Engineer: The target is phosphoribosyl-ATP pyrophosphohydrolase from Alphaproteobacteria, and the site lies mostly along a helix near its N-terminus. The binder is a 71-residue minibinder.

Target sequence: MTRTLADLTALVATVSDMYEAETGVRRDDDWYALKMQEELGELIAEHLRLTGRGRRKNLSDSEIRDARSDEAADLLAFLLLYARRNGIDLDAALEQKWFSYLRPASESG

Starting binder: SEERERRLLEAISAKFREVRAIGADESLSFAEIVAEFRRVQGELAEIRKAVGDDEYHARVFEKAWDENMGR

Folding the sequences together gives this model.
């Protein structure tokens, strides 16, 4: 594993901090929550284009898949930033919520 | 002036091209990438300080950002 969630968060945060420092724009917690909703909506729109429920606008499947990948990256980046701002340990949250069932067989399971 | 603004836009845009190149360089370790990003951040801050007009700088910075980063 060459990159962890913490590594990705540090990279995304450096770019985001650059923007805020150079523009003076202050982004509060509500802004990040709203951006996640926006990017999720855009991701869903691209998904629906691929499944035939959305307008394609003469785009190829490859172009739509590229756009979908971009929106997925945006959604992830804003989630990582949201977690950083709010002190959420995503690894611990995943362990508690999802991965507790993956404990080794030594637990007599 | 138009020429000053164009020079500022190009200086900032060049830094964004560095950021993209750093992120794409598979020979760099994670620690090296972070260090390079911090270096670029410092250089961007020096450009901002040299401009001395934060609102003007922010407008030009956003234009460069939109052209190079915010696709």
């Amino acid at each position: 594993m060459t990159r962890t969630l913490a590594d990705l968060t540090a990279l995304v945060a450096t770019v985001s901090d650059m923007y805020e420092a150079e523009t003076g724009v202050r982004r509060d917690d509500d802004w990040y929550a709203l951006k996640m909703q926006e990017e999720l909506g855009e991701l869903i729109a691209e998904h629906l284009r691929l499944t035939g429920r959305g307008r394609r606008k003469n785009l190829s499947d490859s172009e739509i898949r590229d756009a979908r990948s971009d929106e997925a990256a945006d959604l992830l980046a804003f989630l990582l930033l949201y977690a950083r701002r709010n002190g959420i340990d995503l690894d611990a949250a995943l362990e508690q919520k999802w991965f507790s069932y993956l404990r080794p067989a030594s637990e007599s399971g | 002036s138009e020429e000053r603004e164009r020079r500022l836009l190009e200086a900032i845009s060049a830094k964004f091209r560095e950021v993209r190149a750093i992120g794409a360089d598979e020979s760099l370790s994670f620690a090296e990438i972070v260090a390079e990003f911090r270096r670029v951040q410092g250089e961007l801050a020096e450009i901002r300080k040299a401009v001395g007009d934060d609102e003007y700088h922010a407008r030009v910075f956003e234009k460069a950002w939109d052209e190079n980063m915010g696709r």

Analyst: All structures and outcomes here are computed, not measured. The binder's second helix starts against target Asp7, Leu11, Thr14, Met18 and Glu22, and its third against Val15, Tyr19, Glu22 and Thr23. Each variant carries binder replacements and is compared with the reference, the best design so far.

Engineer: Does the Q41H, W65M variant hold on to the target more tightly?

Analyst: Seemingly not; its predicted grip loosens. In the reference, binder Gln41 rests on target Met18, and binder Trp65 covers target Val15 and Tyr19. Losing the broad ring may hurt, but the variant has no reliable pose to check.

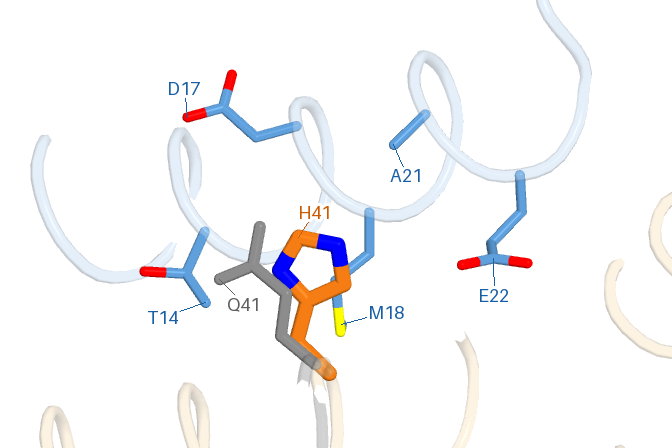
Q41H near target Thr14, Asp17, Met18, Ala21 and Glu22, with the old side chain gray, the new orange and target residues blue. The close-ups each come from a single predicted structure, whose polar contacts are dashed; the text follows the consensus of the predictions, so the two can differ.

Engineer: Do F30L and R48H render the binder less effective?

Analyst: No; it is predicted to be about equally effective, so the reference stays. Binder Leu30 touches target Asp7 and Leu11 as phenylalanine does, while position 48 trades a salt bridge with target Glu22 for a hydrogen bond. Binder Phe37 loses target Leu11.

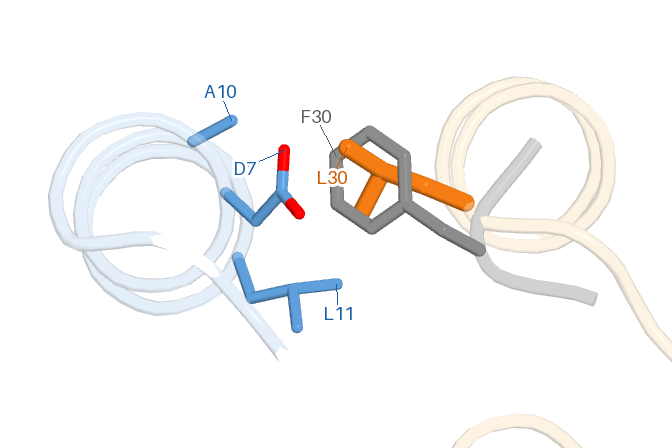
F30L beside target Asp7, Ala10 and Leu11.

Engineer: Does A58H with F61K improve binding, or is it a liability?

Analyst: It's a predicted liability. Binder Ala58 normally meets target Thr23, and binder Phe61 lies across target Tyr19, Glu22 and Thr23. Added bulk and charge may disrupt that patch, though the variant's placement is uncertain.

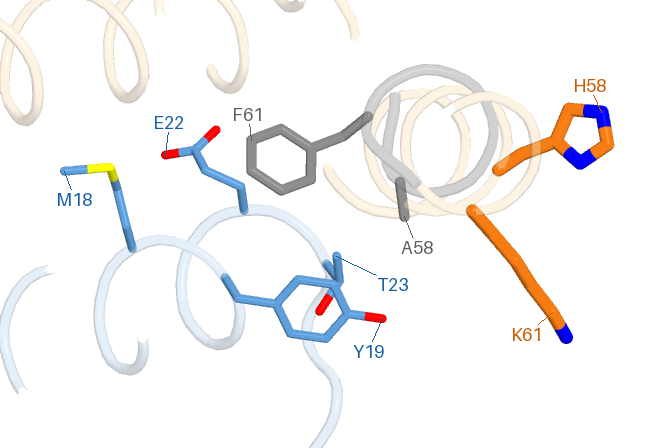
F61K and A58H overlaid on the reference pose, with target Met18, Tyr19, Glu22 and Thr23.

Engineer: Does the A45Y, F61L variant enhance binding?

Analyst: No, it reduces predicted binding. Binder Ala45 only grazes target Glu22, and tyrosine may not fit there; leucine may cover less of the target than binder Phe61. Without a dependable pose, both remain guesses.

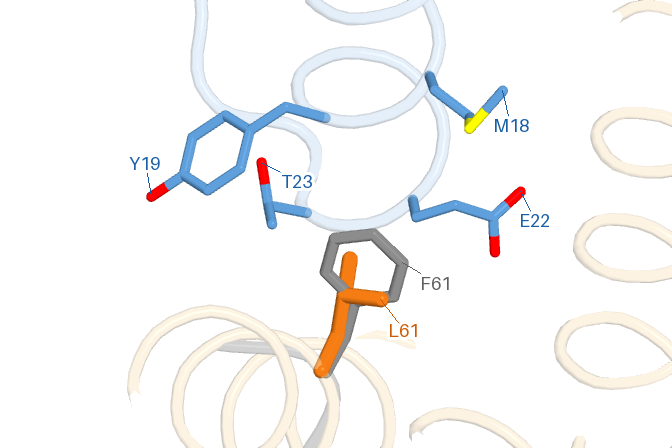
F61L overlaid on the reference pose, with target Met18, Tyr19, Glu22 and Thr23.

Engineer: Up, down, or flat: how does F37I affect binding?

Analyst: Flat, as modelled. Binder Phe37 touches target Leu11 and Thr14, whereas isoleucine keeps only Thr14. The ring appears dispensable, but the starting design remains the reference.

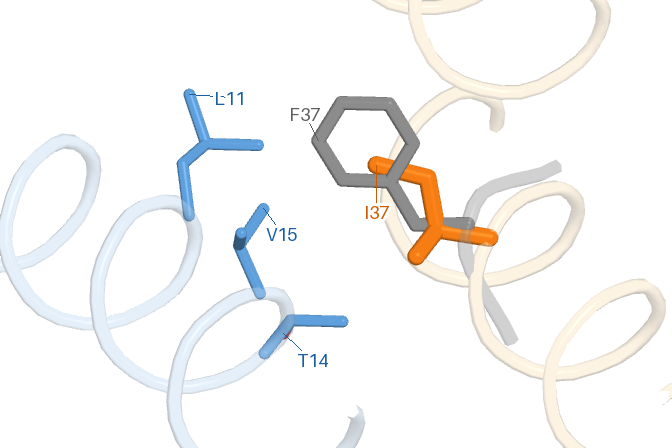
F37I beside target Leu11, Thr14 and Val15.

Engineer: Does the F16L variant hold on more tightly?

Analyst: Seemingly yes, by a large predicted margin, and it becomes the reference. Neither residue at this first-helix position steadily touches the target. Target Met18 gains contact with binder Phe37 and loses it with binder Leu44. The helices may settle differently, but the contacts don't explain so large a gain.

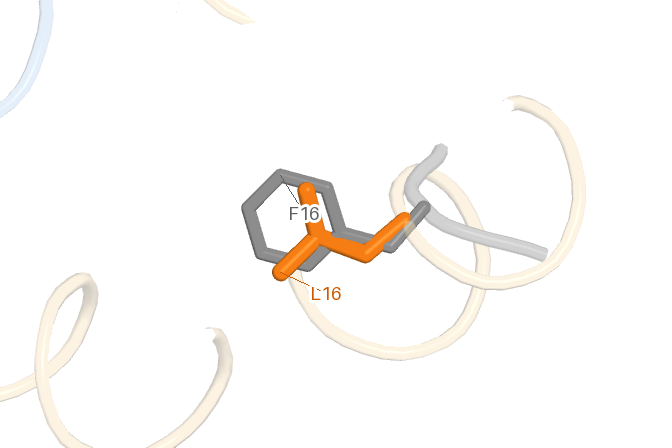
F16L, with no target residue close enough to draw.

Engineer: Do F30A and Q41F render the binder less effective?

Analyst: No, more effective in the prediction, and both carry forward. Binder Phe41 spans target Thr14, Val15 and Met18, where glutamine reaches only Met18. Binder Ala30 keeps target Asp7 and Leu11 but gives up Ala10. Binder Val34 gains target Ala10 and Leu11, and the binder's Ala45 backbone hydrogen-bonds to target Glu22, while binder Val19 and Phe37 lose some packing. Broader nonpolar coverage at 41 plausibly helps, though neither replacement is isolated.

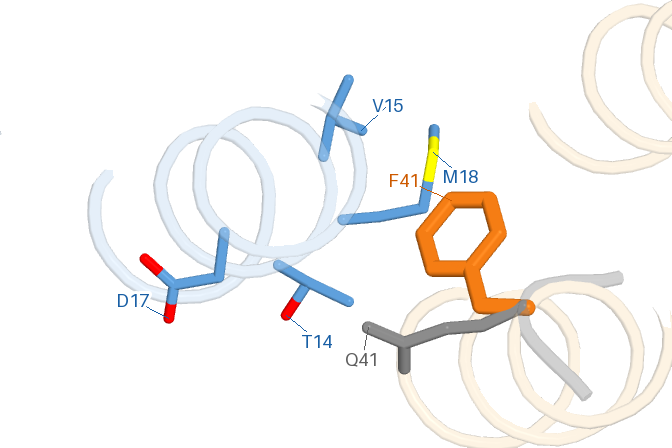
Q41F beside target Thr14, Val15, Asp17 and Met18.

Engineer: Does S29N with F61H improve binding, or is it a liability?

Analyst: It's a large predicted liability, with no trustworthy pose. In the reference, binder loop residue Ser29 touches target Met1, and binder Phe61 covers target Met18, Tyr19, Glu22 and Thr23. Histidine's smaller, more polar ring may suit that surface poorly.

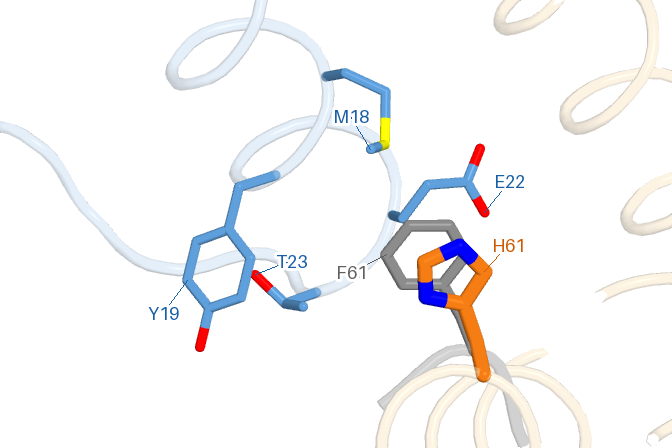
F61H beside target Met18, Tyr19, Glu22 and Thr23.

Engineer: Does the H57Y, F61D variant enhance binding?

Analyst: No, it sharply reduces predicted binding. Binder His57 hydrogen-bonds to both backbone and side chain of target Glu22, a geometry tyrosine may not match. Aspartate at 61 would put negative charge near that glutamate. These are inferences, since the new pose is unresolved.

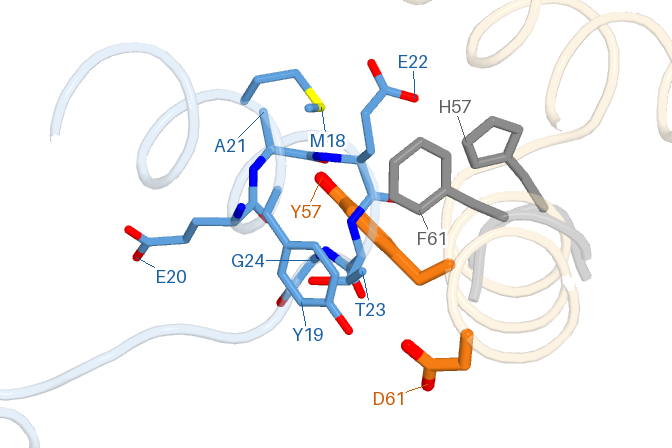
F61D and H57Y overlaid on the reference pose, with target Met18 through Gly24.

Engineer: Up, down, or flat: how does the S29Y, F61Y variant affect binding?

Analyst: Far down, by prediction, and it cannot be placed reliably. Tyrosine keeps the ring at binder position 61, but its hydroxyl may be hard to accommodate. Alternatively, binder Tyr29 may crowd target Met1.

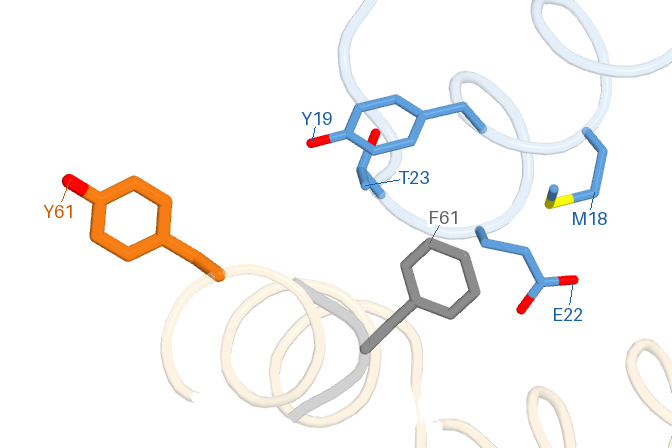
F61Y overlaid on the reference pose, with target Met18, Tyr19, Glu22 and Thr23.

Engineer: Does the A30I, L44F variant hold on more tightly?

Analyst: Seemingly not; its modelled grip loosens. Binder Ile30 retains target Asp7 and Leu11, and binder Phe44 presses on target Met18 and Glu22, which leucine only brushes. However, binder Val34 loses target Leu11, and binder Phe41 loses target Val15. Extra bulk may hold those neighbors away.

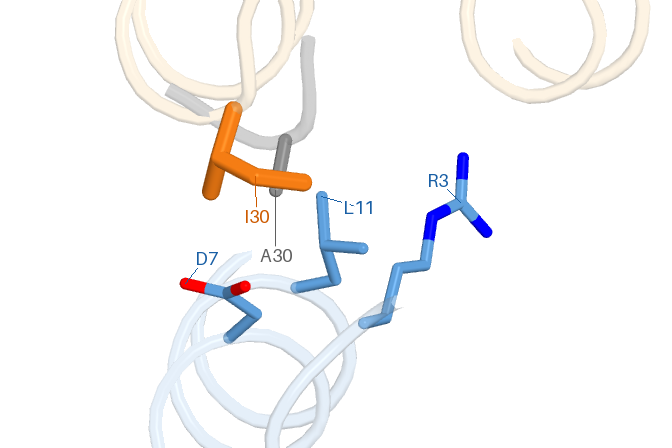
A30I beside target Arg3, Asp7 and Leu11.

Engineer: Do F37I and F41M render the binder less effective?

Analyst: No, it is predicted to be more effective, and this becomes the reference. Binder Ile37 keeps target Thr14 but drops Val15; binder Met41 keeps target Met18 and exchanges Thr14 and Val15 for Asp17. Binder Arg38 gains a salt bridge with that aspartate. Target Met18 gains binder Leu16 and Val19 while losing binder Phe61, and the binder's Ala45 hydrogen bond goes. Since F37I alone is neutral in the starting design, flexible methionine may be what allows a better fit, though the background differs.

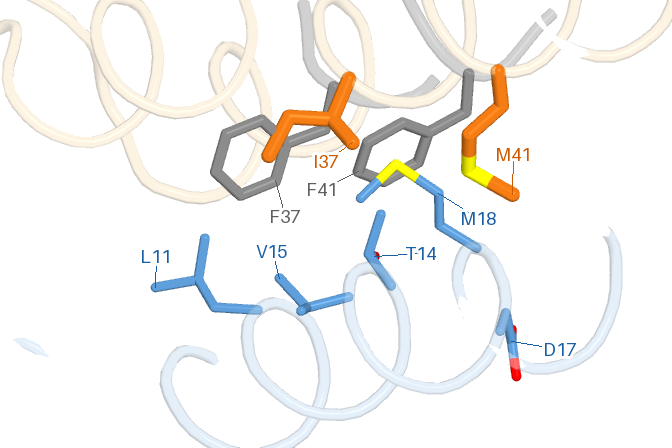
F41M and F37I beside target Leu11, Thr14, Val15, Asp17 and Met18.

Engineer: Does S29L with V34W improve binding, or is it a liability?

Analyst: It's a severe liability, as computed. Binder Ser29 hardly reaches target Met1, but binder Val34 sits against target Ala10 and Leu11, where tryptophan may be too large. No credible pose emerges to confirm that.

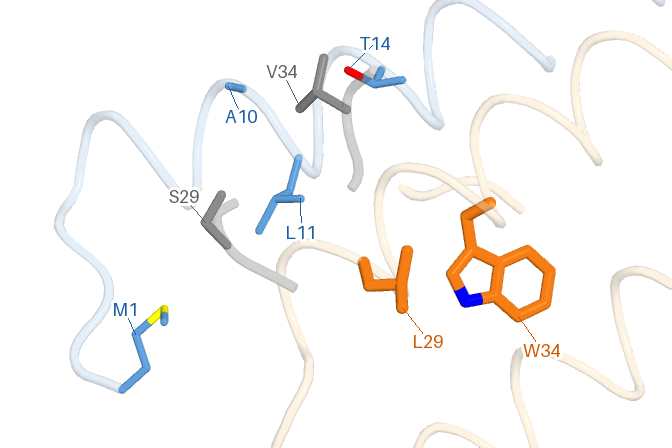
V34W and S29L overlaid on the reference pose, with target Met1, Ala10, Leu11 and Thr14.

Engineer: Does the V51A, Y56F variant enhance binding?

Analyst: No, predicted binding is essentially unaltered, and the reference stands. Neither position has lasting target contact before or after. Binder Glu62 gains a hydrogen bond to target Tyr19, without evident benefit.

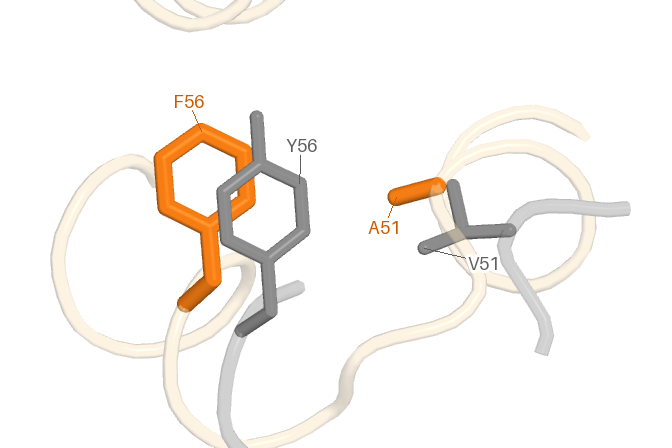
V51A and Y56F, with no target residue close enough to draw.

Engineer: Up, down, or flat: how does A30D affect binding?

Analyst: Down, in the prediction. Binder Asp30 forms a salt bridge with target Arg3, but gives up alanine's packing on target Asp7 and Leu11 and sits near Asp7's like charge. Binder Val34 also loses target Ala10 and Leu11. Repulsion and lost packing probably outweigh the bridge.

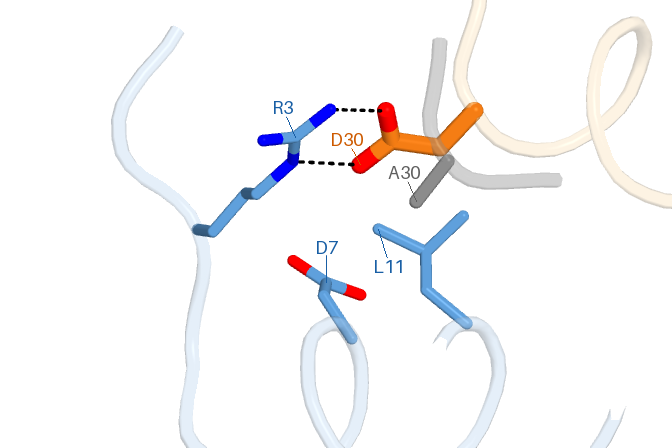
A30D beside target Arg3, Asp7 and Leu11.

Engineer: Does the M41F, A58G variant hold on more tightly?

Analyst: Seemingly not; its computed grip loosens. Binder Phe41 keeps target Met18 but trades Asp17 for Ala21. The binder's Arg38 salt bridge disappears, and its Leu16 and Val19 leave target Met18. That supports methionine at 41, although binder Gly58 also weakens contact with target Thr23 and may destabilize its own helix.

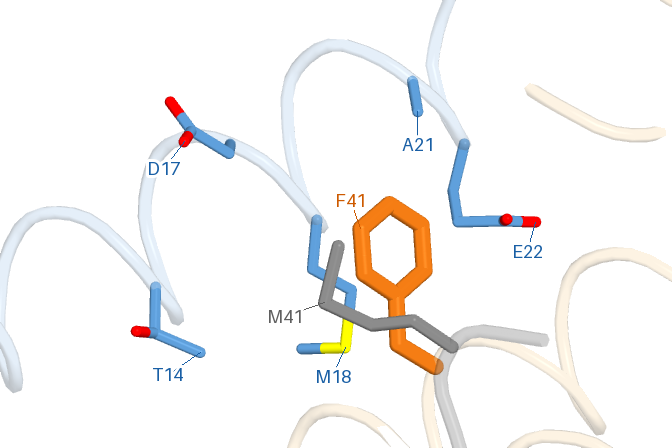
M41F beside target Thr14, Asp17, Met18, Ala21 and Glu22.

Engineer: Do R48L and F61K render the binder less effective?

Analyst: Yes, far less effective, as modelled. Binder Leu48 cannot keep arginine's salt bridge with target Glu22, and binder Lys61 merely skims that glutamate, abandoning target Tyr19 and Thr23. The pose shifts, reducing packing on target Asp17 and Met18 and bringing binder Arg38 near the like charge of target Arg84. Lysine apparently replaces neither the ring nor the bridge.

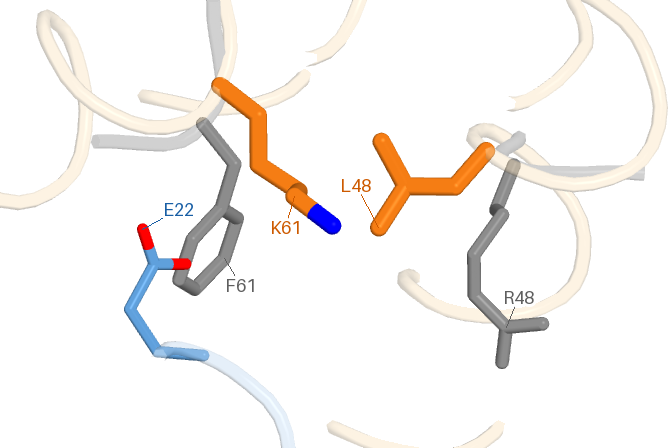
F61K and R48L near target Glu22, with the reference binder laid onto the new pose.

Engineer: Does L44H with E62H improve binding, or is it a liability?

Analyst: It's a major predicted liability. Binder His44 keeps target Glu22 but loses Met18, while position 62 trades packing on target Thr23 for a hydrogen bond to Tyr19. Target Asp17 loses its bridge to binder Arg38 and its packing with binder Met41, and binder His57 loses a hydrogen bond to target Glu22. A polar ring at 44 may unsettle the interface's nonpolar center.

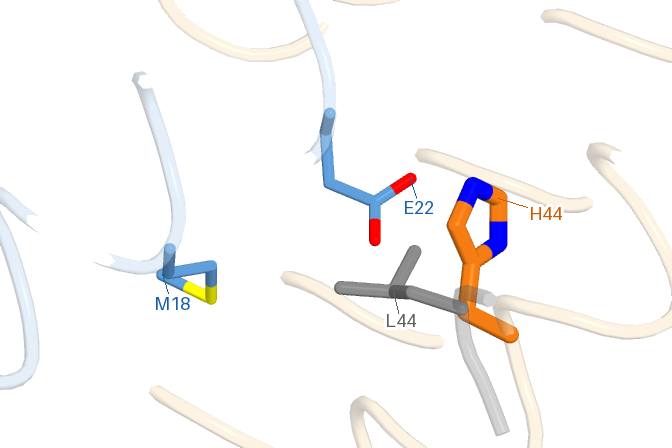
L44H beside target Met18 and Glu22.

Engineer: Which design is best overall?

Analyst: The one carrying F16L, F30A, F37I and Q41M, which has a confidently modelled interface and is predicted to bind far better than the start.

Final binder: SEERERRLLEAISAKLREVRAIGADESLSAAEIVAEIRRVMGELAEIRKAVGDDEYHARVFEKAWDENMGR

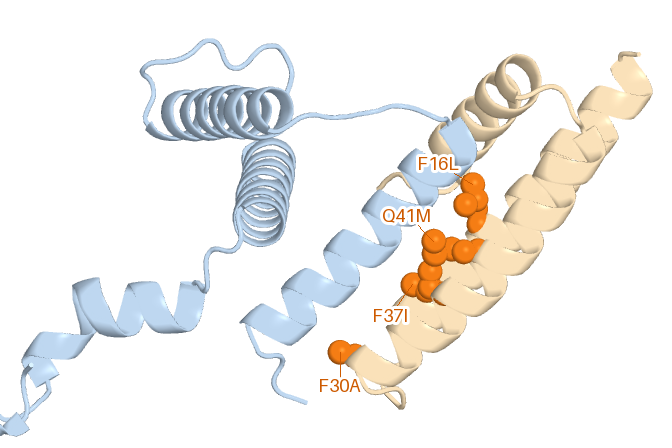
The final complex, with the target pale blue, the binder pale orange and side chains that differ from the start as orange spheres.

Engineer: What does this target want from a binder?

Analyst: The predictions favor nonpolar side chains around target Met18, supplied by binder Leu16, Val19, Met41, Leu44 and Trp65, with Leu16 the only gain traced to a single replacement. Along target Asp7, Ala10, Leu11 and Thr14, they favor modest sizes: binder Ala30, Val34 and Ile37. The target's acids take polar partners, Asp17 pairing with binder Arg38, and Glu22 with binder Arg48 and His57.

Over target Tyr19, Glu22 and Thr23, they favor binder Phe61 beside a small Ala58. Every variant replacing that phenylalanine fares worse, though each carries another replacement too. They disfavor negative charge at binder position 30 and, less certainly, great bulk at 34 or a ring at 44. A new salt bridge or hydrogen bond is not expected to help when the surrounding packing is lost.